User: The target is a phosphodiesterase from Brevibacteriaceae.

Target sequence: MAAYPSQRSQGEQTLQLERDLKTAGFYPQLAMAVFSESLYQETLLSHLVHVDTHFDMDSIHRHISALLLTPTRLILGHIDDDPRGPEGGTAARVSTEDIPLTRLRTVLIARTYENPERFRPGQLPADVVITLAWDSLRRLDLVPEACGDPQCDADHGYSGTSTAEDLSIRVSAMAEGQEALEQALRFAGRLRESVHQARTAAGLQAG

Starting minibinder: MSRSPYEPEVEKRRDEIRLKVRPKNPGSEEDREQFEATLRGLTPYFARNGFEVVRQRRDGDWVELLARRRR

Backbone model:
Amino acid sequence: MAAYPSQRSQGEQTLQLERDLKTAGFYPQLAMAVFSESLYQETLLSHLVHVDTHFDMDSIHRHISALLLTPTRLILGHIDDDPRGPEGGTAARVSTEDIPLTRLRTVLIARTYENPERFRPGQLPADVVITLAWDSLRRLDLVPEACGDPQCDADHGYSGTSTAEDLSIRVSAMAEGQEALEQALRFAGRLRESVHQARTAAGLQAG
Amino acid sequence: MSRSPYEPEVEKRRDEIRLKVRPKNPGSEEDREQFEATLRGLTPYFARNGFEVVRQRRDGDWVELLARRRR
């Protein structure tokens, strides 16, 4: 029997994303609209909304990231307040970056267990750290290979480089709560499965 | 210059952090909801740094969080 995702299951993931964005408190309607557009009709398989709040003597800083998993991509969404808003108003910057699953080099899932001598199957860790690494071409500084002759119009080609990027997210039961930890674990598992499936379909497995 | 929408006051000691904060422009319901979301985000920050919020007090627009180092 074929096991197709139900529409109810897919719609539930989208509703949960919307709820998580509302809880994060960064213009949830705007964020949801932009992130939905980024899906480009692909099914949202899993998501993780991560809030990183910290302060110094002068400011409270917030950084909110949304990780959206589809069958082919991981979409990284960011939301920032932009104080350059119009007179008497505010502005926000919402950005997205697509990472094809075949370009993730590393999916590291690190779990910390307390009292490991008493471990039983099914025990949840105290926290999880999800570390992702990929190669980015965000800024490809292409320079023409040139002969130095200003009257030369021959095409000498181009050169450039790619930059390694990473992202690390920690979720703990103590800090974010058990429900958030379980969500992060489900996301991590689904992400690893999807990367494996994408690499298999593309013939990228070592063998 | 900083354009933080909040006015934090911070006192740090080895085993205690006191943070007082208010929004600079308390106004719409959305502004208040964003402030509350910001306060919720401080709990994970304290926990990751080995602290636990043991008291929260409100006085007008001000919210004071007292965090103590966990043993």

Expert: Every structure and outcome discussed here is a computational prediction, and none comes from an experiment.

User: What does Glu30Trp/Tyr45Arg/Arg48Asn do to the starting binder?

Expert: It ranks far worse, so the start remains the baseline. In the start, binder Tyr45 lies against target Thr53, His54 and Phe55, Arg48 forms salt bridges with target Asp52 and Glu176, and Glu30 has no stable contact. The candidate cannot be placed reliably on the target. Giving up the ring and the salt bridges together may be costly, but the swaps cannot be judged separately.

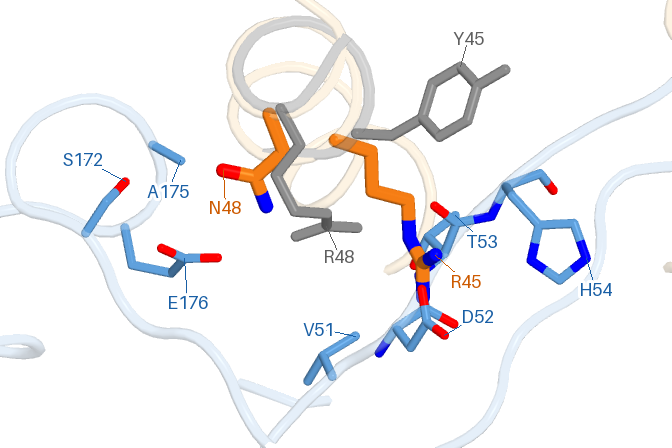
Tyr45Arg/Arg48Asn is overlaid on the earlier pose near target Asp52, Thr53, His54 and Glu176, with old side chains gray, new ones orange and target residues blue. Here and below, any dashes link polar atoms that lie close in one sampled model; the discussion ignores those that don't recur across predictions.

User: How about Val10Glu/Gln34Tyr/Arg70Lys?

Expert: This candidate also ranks far worse, and its position is uncertain. In the baseline, Val10 touches target Phe55 and Met57, Gln34 meets target Tyr27 and hydrogen-bonds to Arg62, and the binder's Arg70 rests on target Met174. A carboxylate facing the nonpolar Phe55 and Met57 is a plausible problem, though nothing isolates it.

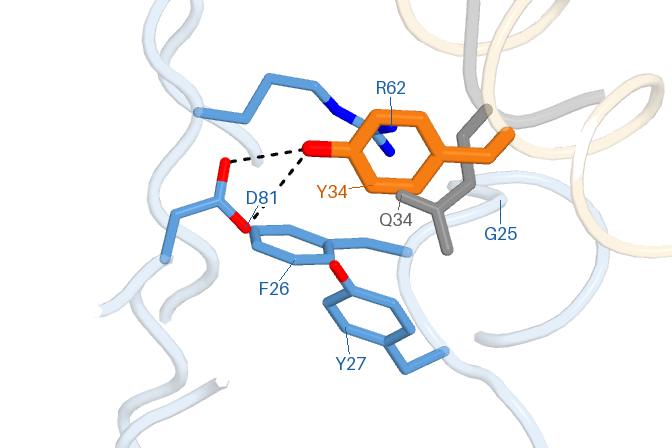
Gln34Tyr is shown with target Phe26, Tyr27 and Arg62.

User: And Arg3Lys/Tyr6Ser/Ala47Glu?

Expert: It is predicted to be strongly deleterious. Binder Arg3 originally touches target Pro83 and hydrogen-bonds to its backbone, Tyr6 covers target Ile60, and Ala47 sits against target Ala175. No dependable arrangement emerges after the swaps, so it is only a guess that losing a ring or adding charge at these nonpolar contacts does the harm.

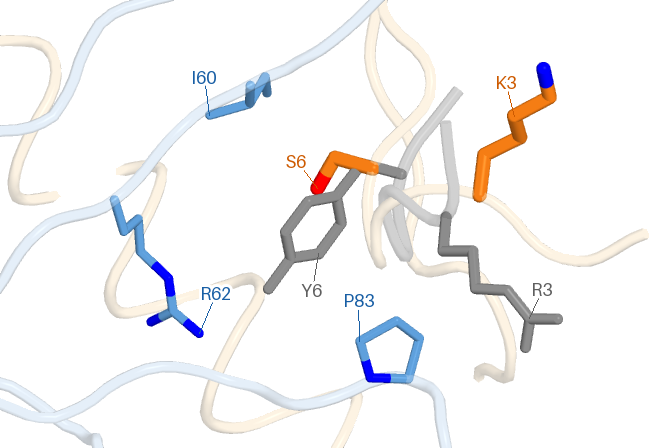
Arg3Lys/Tyr6Ser is overlaid on the earlier pose beside target Ile60, Arg62 and Pro83.

User: What happens with Tyr6Phe alone?

Expert: It ranks worse. The swap removes only a hydroxyl from the binder's first strand, and the ring still contacts target Ile60. Elsewhere, binder Gln34 loses its hydrogen bond to target Arg62, but the contacts offer no clear explanation for the drop.

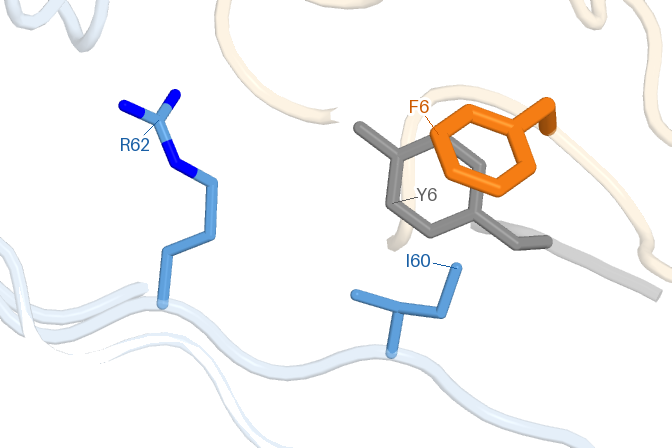
Tyr6Phe is shown beside target Ile60 and Arg62.

User: What about Tyr6Arg/Phe46Met?

Expert: The pair is predicted to be strongly deleterious, with no trustworthy placement. It removes the binder rings that meet target Ile60 and Phe55, respectively. Flexible arginine and methionine may cover those hydrophobic side chains less well, though either swap could be responsible.

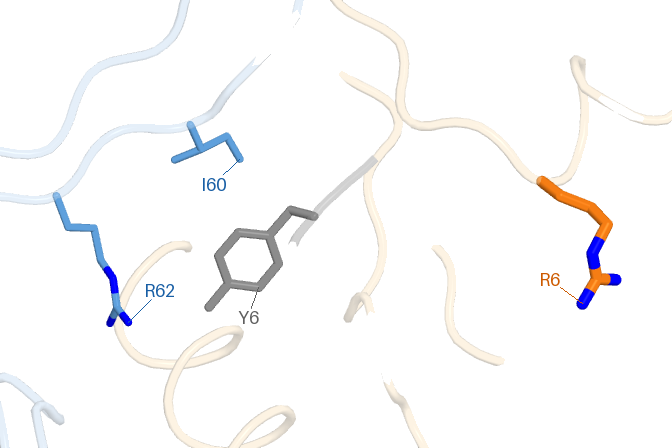
Tyr6Arg is overlaid on the earlier pose near target Ile60 and Arg62.

User: How does Leu19Val/Gln34His/Tyr45Glu fare?

Expert: It ranks worse than the baseline. Binder Val19 still reaches target Phe55, now joined by binder Ile17. His34 touches target Phe26 and Tyr27 but lacks the glutamine's hydrogen bond to Arg62. Glu45 keeps the tyrosine's contacts with target Thr53, His54 and Phe55 and adds a hydrogen bond to His54. Placing a charge near Phe55 may offset that gain, but the other swaps cloud the picture.

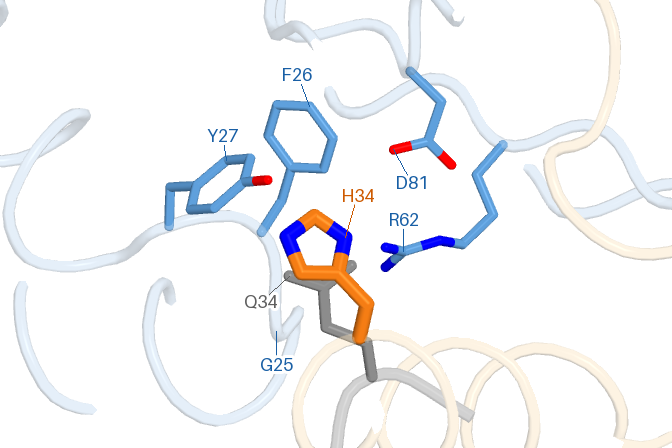
Gln34His is shown with target Phe26, Tyr27 and Arg62.

User: What does Gln34Ser do by itself?

Expert: It is predicted to be neutral, and the baseline stays. Serine keeps the hydrogen bond to target Arg62 while giving up the contact with Tyr27. Binder Leu42 gains contact with target Ile60, and binder Arg70 leaves target Met174. A small polar side chain seems sufficient at this position.

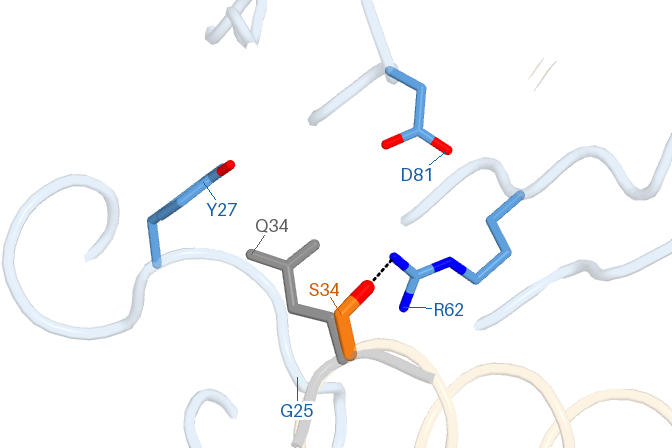
Gln34Ser is shown with target Tyr27, Arg62 and Asp81.

User: And Arg48Tyr?

Expert: This swap is predicted to be beneficial, and it enters the baseline. The arginine's salt bridges to target Asp52 and Glu176 disappear. In their place, the tyrosine lies against target Arg170, Ser172, Ala175 and Glu176, hydrogen-bonding to Glu176 and to the backbone of Arg170 and Ser172. A rigid ring with a polar tip probably suits this spot, where a target strand meets a helix, better than a flexible charge does. Binder Leu42 also gains target Ile60, although binder Gln34 and Thr38 lose their hydrogen bonds to target Arg62.

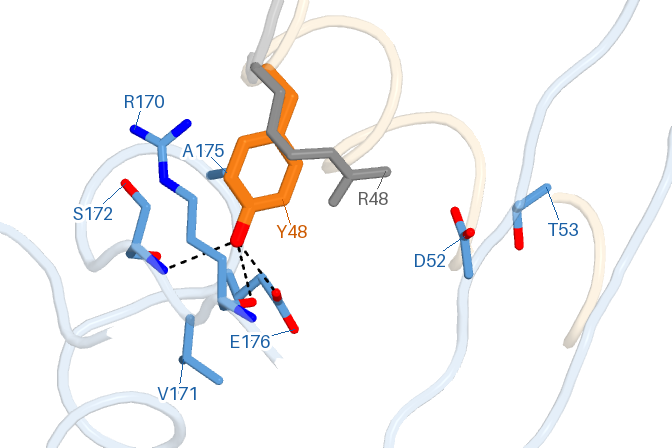
Arg48Tyr is shown among target Asp52, Arg170, Ser172, Ala175 and Glu176.

User: From there, what about Met1Lys/Tyr48Leu?

Expert: The candidate ranks worse, so Tyr48 stays. Neither residue at binder position 1 has a lasting target contact. Leu48 reaches only target Ala175 and cannot make the tyrosine's hydrogen bonds. Binder Thr38 regains its bond to target Arg62, while Leu42 loses target Ile60. Position 48 is the likelier cause, which suggests that hydrophobicity alone is not enough there.

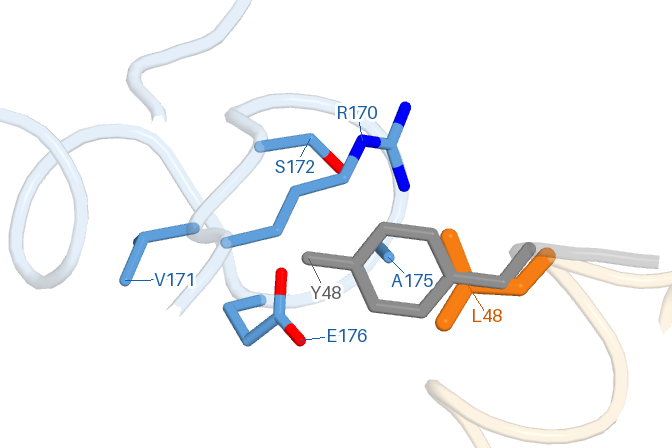
Tyr48Leu is shown with target Arg170, Ser172, Ala175 and Glu176.

User: How does Arg3Glu/Ser4Asn/Tyr45Leu compare?

Expert: It ranks far worse. Binder position 3 trades its contact with target Pro83 for a faint one with Arg84, and Asn4, like the serine, only skims the region of target Ser59 and Ile60. Leu45 retains target Thr53 but loses His54 and Phe55. Binder Pro8 also comes away from target Asp58, Ser59 and Ile60. The modelled interface thins at both the helix and the first strand, and no single swap can be blamed.

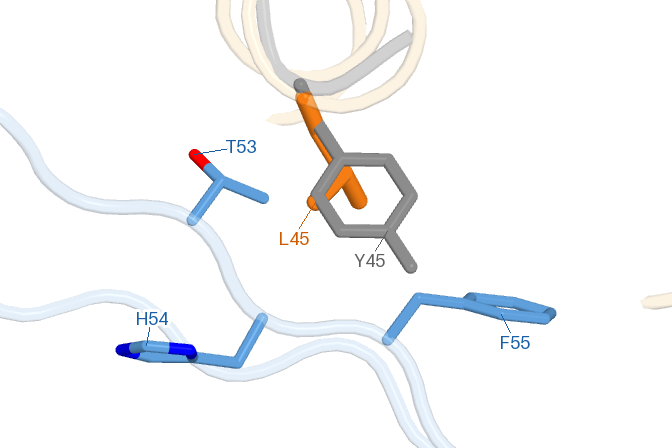
Tyr45Leu is shown beside target Thr53, His54 and Phe55.

User: What is the outcome for Tyr6Val/Thr38Tyr?

Expert: These swaps are predicted to be deleterious. Binder Tyr6 is only marginally engaged in this baseline, and Val6 just grazes target Ile60. Tyr38 meets target Ile60 and Arg62, as the threonine does. Binder Arg3 and Lys12 gain backbone hydrogen bonds to target Gly89 and Phe55, respectively. However, binder Leu19 loses target Phe55, and Leu42 loses target Thr53 and Ile60. The bulkier residue at 38 may be shifting the hydrophobic center of the interface.

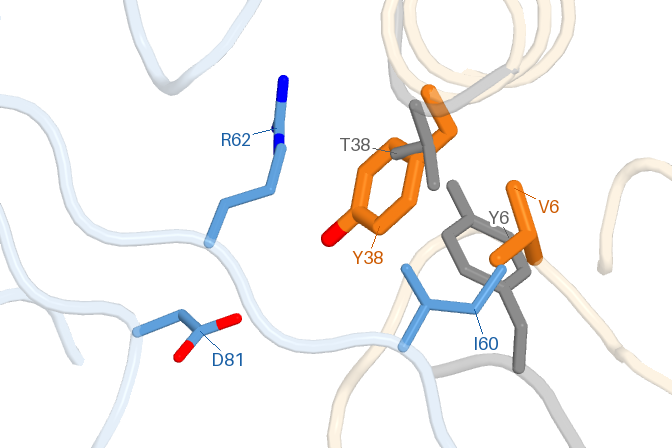
Tyr6Val/Thr38Tyr is shown with target Ile60, Arg62 and Asp81.

User: And Glu30Leu/Pro44Ile?

Expert: This pair ranks better, and both swaps carry forward. Binder position 30 has no persistent target contact before or after, and Ile44 touches target Ala175 and Glu176 just as the proline does. The contacts therefore do not explain the gain. Replacing a proline could steady the binder's helix, but that is conjecture.

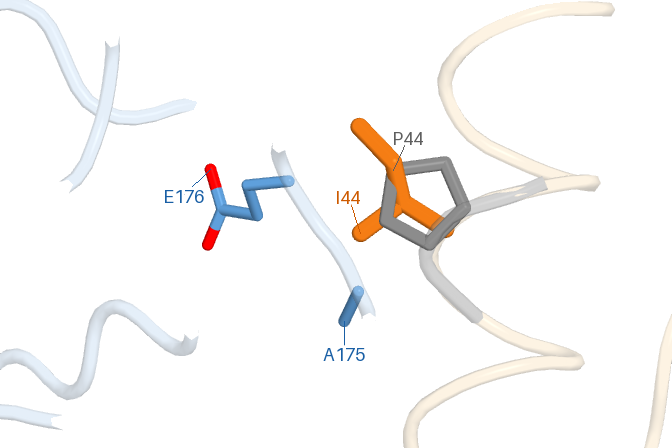
Pro44Ile is shown against target Ala175 and Glu176.

User: What about Gln34Glu/Leu42Glu?

Expert: The prediction is strongly deleterious. Binder position 34 makes only glancing contacts either way, and the glutamate forms no salt bridge with target Arg62. Glu42 touches target His54 and Phe55 and hydrogen-bonds to the Phe55 backbone, but it loses the leucine's contacts with Thr53 and Ile60. The binder's first strand rearranges too: Tyr6 settles on target Phe55 and Ile60, Pro8 moves from Ile60 to Phe55, and Val10 leaves Phe55. Binder Ser4 loses its bond to the target's Ile60 backbone. A charge in this hydrophobic patch is the likeliest source of the disruption.

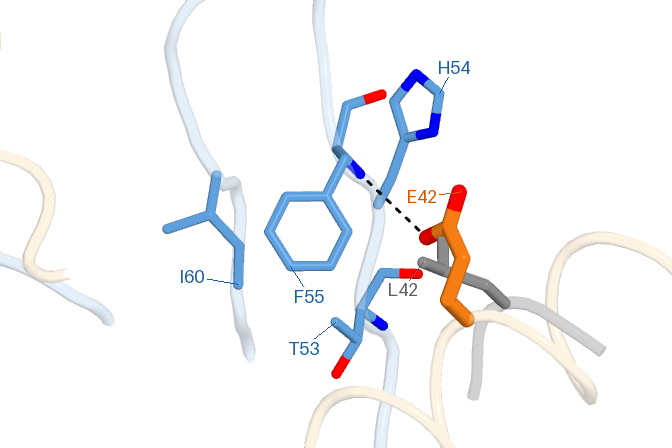
Leu42Glu is shown among target Thr53, His54, Phe55 and Ile60.

User: How does Glu33Asp/Gln34Asp/Tyr45His do?

Expert: It is predicted to be beneficial and becomes the baseline. Binder position 33 stays clear of the target, while Asp34 turns a tenuous contact into a salt bridge with target Arg62. His45 keeps a ring against target Thr53, His54 and Phe55 and adds a hydrogen bond to the Thr53 backbone. Binder Pro5 gains target Arg62 and Thr90, and Asn25 gains target Gly88, although binder Thr38 fits less closely against Arg62 and Ile44 leaves target Ala175. The salt bridge and the histidine both plausibly help, but their shares are unknown.

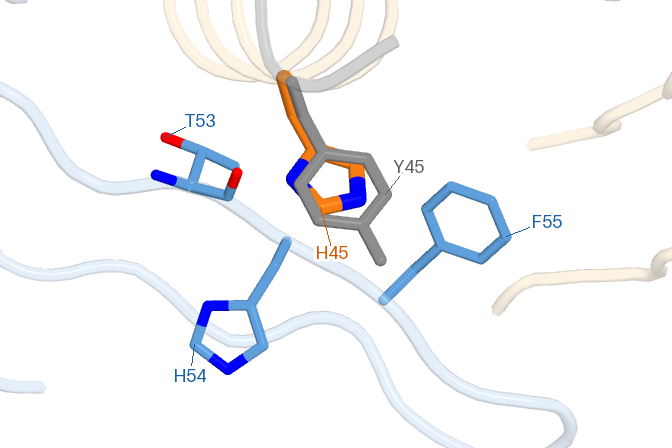
Tyr45His is shown beside target Thr53, His54 and Phe55.

User: What does Pro5Ala/Ala37Val/Leu42Asp do?

Expert: It ranks far worse and has no reliably predicted position. In the baseline, binder Pro5 meets target Arg62 and Thr90, Ala37 sits against target Gly25, and Leu42 spans target Thr53, His54, Phe55 and Ile60. The result fits the idea that position 42 tolerates acids poorly, though crowding by Val37 or loss of the proline could contribute.

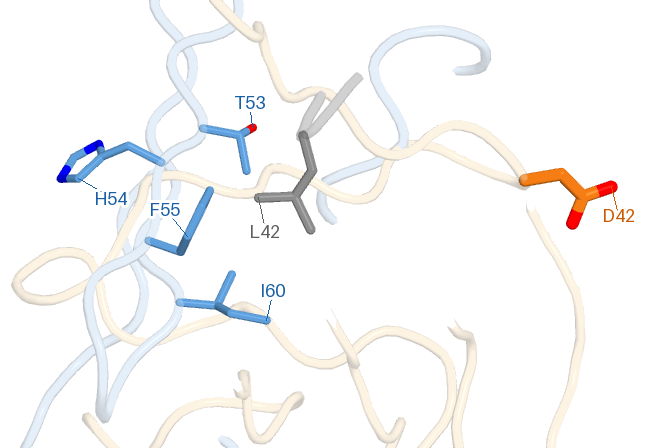
Leu42Asp is overlaid on the earlier pose among target Thr53, His54, Phe55 and Ile60.

User: And Tyr6Phe/Asn25His/Ala47Val?

Expert: This combination is predicted to be neutral and is not kept. Binder Phe6 brushes target Ile60 and Arg62 as lightly as the tyrosine does. His25 loses the asparagine's hydrogen bond to the target's Gly88 backbone and only grazes that residue. Val47 adds target Met174 to its Ala175 contact, and binder Ile44 regains Ala175. Gains and losses may cancel. Since Tyr6Phe alone ranks worse on the starting design, its effect may also depend on context.

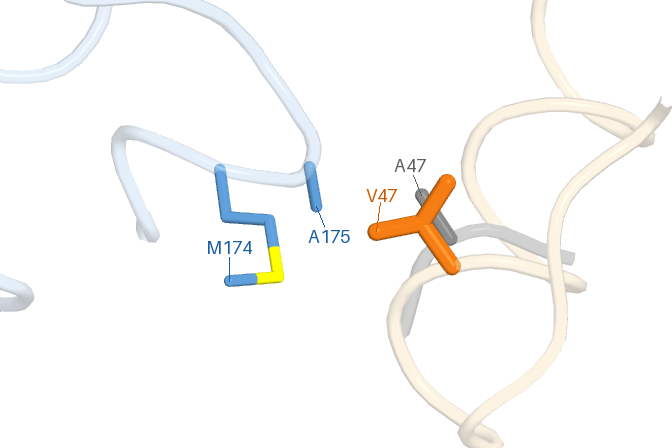
Ala47Val is shown against target Met174 and Ala175.

User: Which design is best overall?

Expert: It is the one carrying Glu30Leu/Glu33Asp/Gln34Asp/Pro44Ile/Tyr45His/Arg48Tyr. It ranks far better than the start, and its interface is predicted with confidence.

Final sequence: MSRSPYEPEVEKRRDEIRLKVRPKNPGSELDRDDFEATLRGLTIHFAYNGFEVVRQRRDGDWVELLARRRR

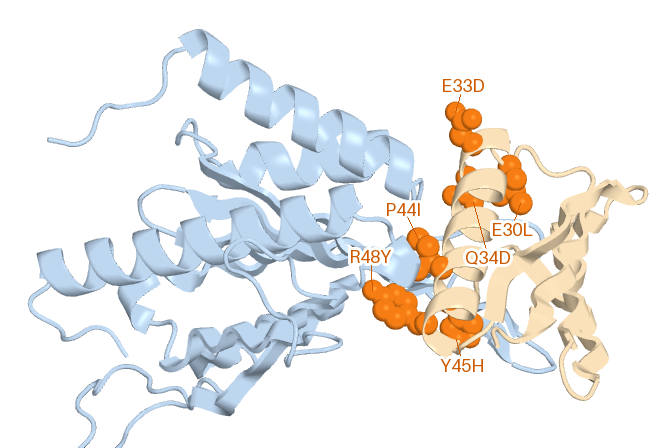
The final complex shows the target in pale blue and the binder in pale orange, with side chains that differ from the start as orange spheres.

User: What does this target want from a binder?

Expert: The predictions favor hydrophobic cover over target Phe55 and Ile60, supplied by binder Pro8, Val10, Leu19, Val21, Leu42 and Phe46. Beside that patch, they favor a polar ring at binder position 45, with histidine reaching the target's Thr53 backbone. The clearest single gain is tyrosine at binder position 48, whose ring and hydroxyl engage the target around Arg170, Ser172 and Glu176. Short polar residues suit target Arg62, as with binder Asp34 and Thr38, and nonpolar residues at binder positions 44 and 47 suit the target helix carrying Ala175 and Glu176.

The predictions disfavor acids at binder positions 10 and 42, removing the rings at 6, 45, 46 or 48, and added bulk at 38. These warnings are tentative because they come from combined swaps, but they suggest keeping the hydrophobic center intact and placing polar contacts around its rim.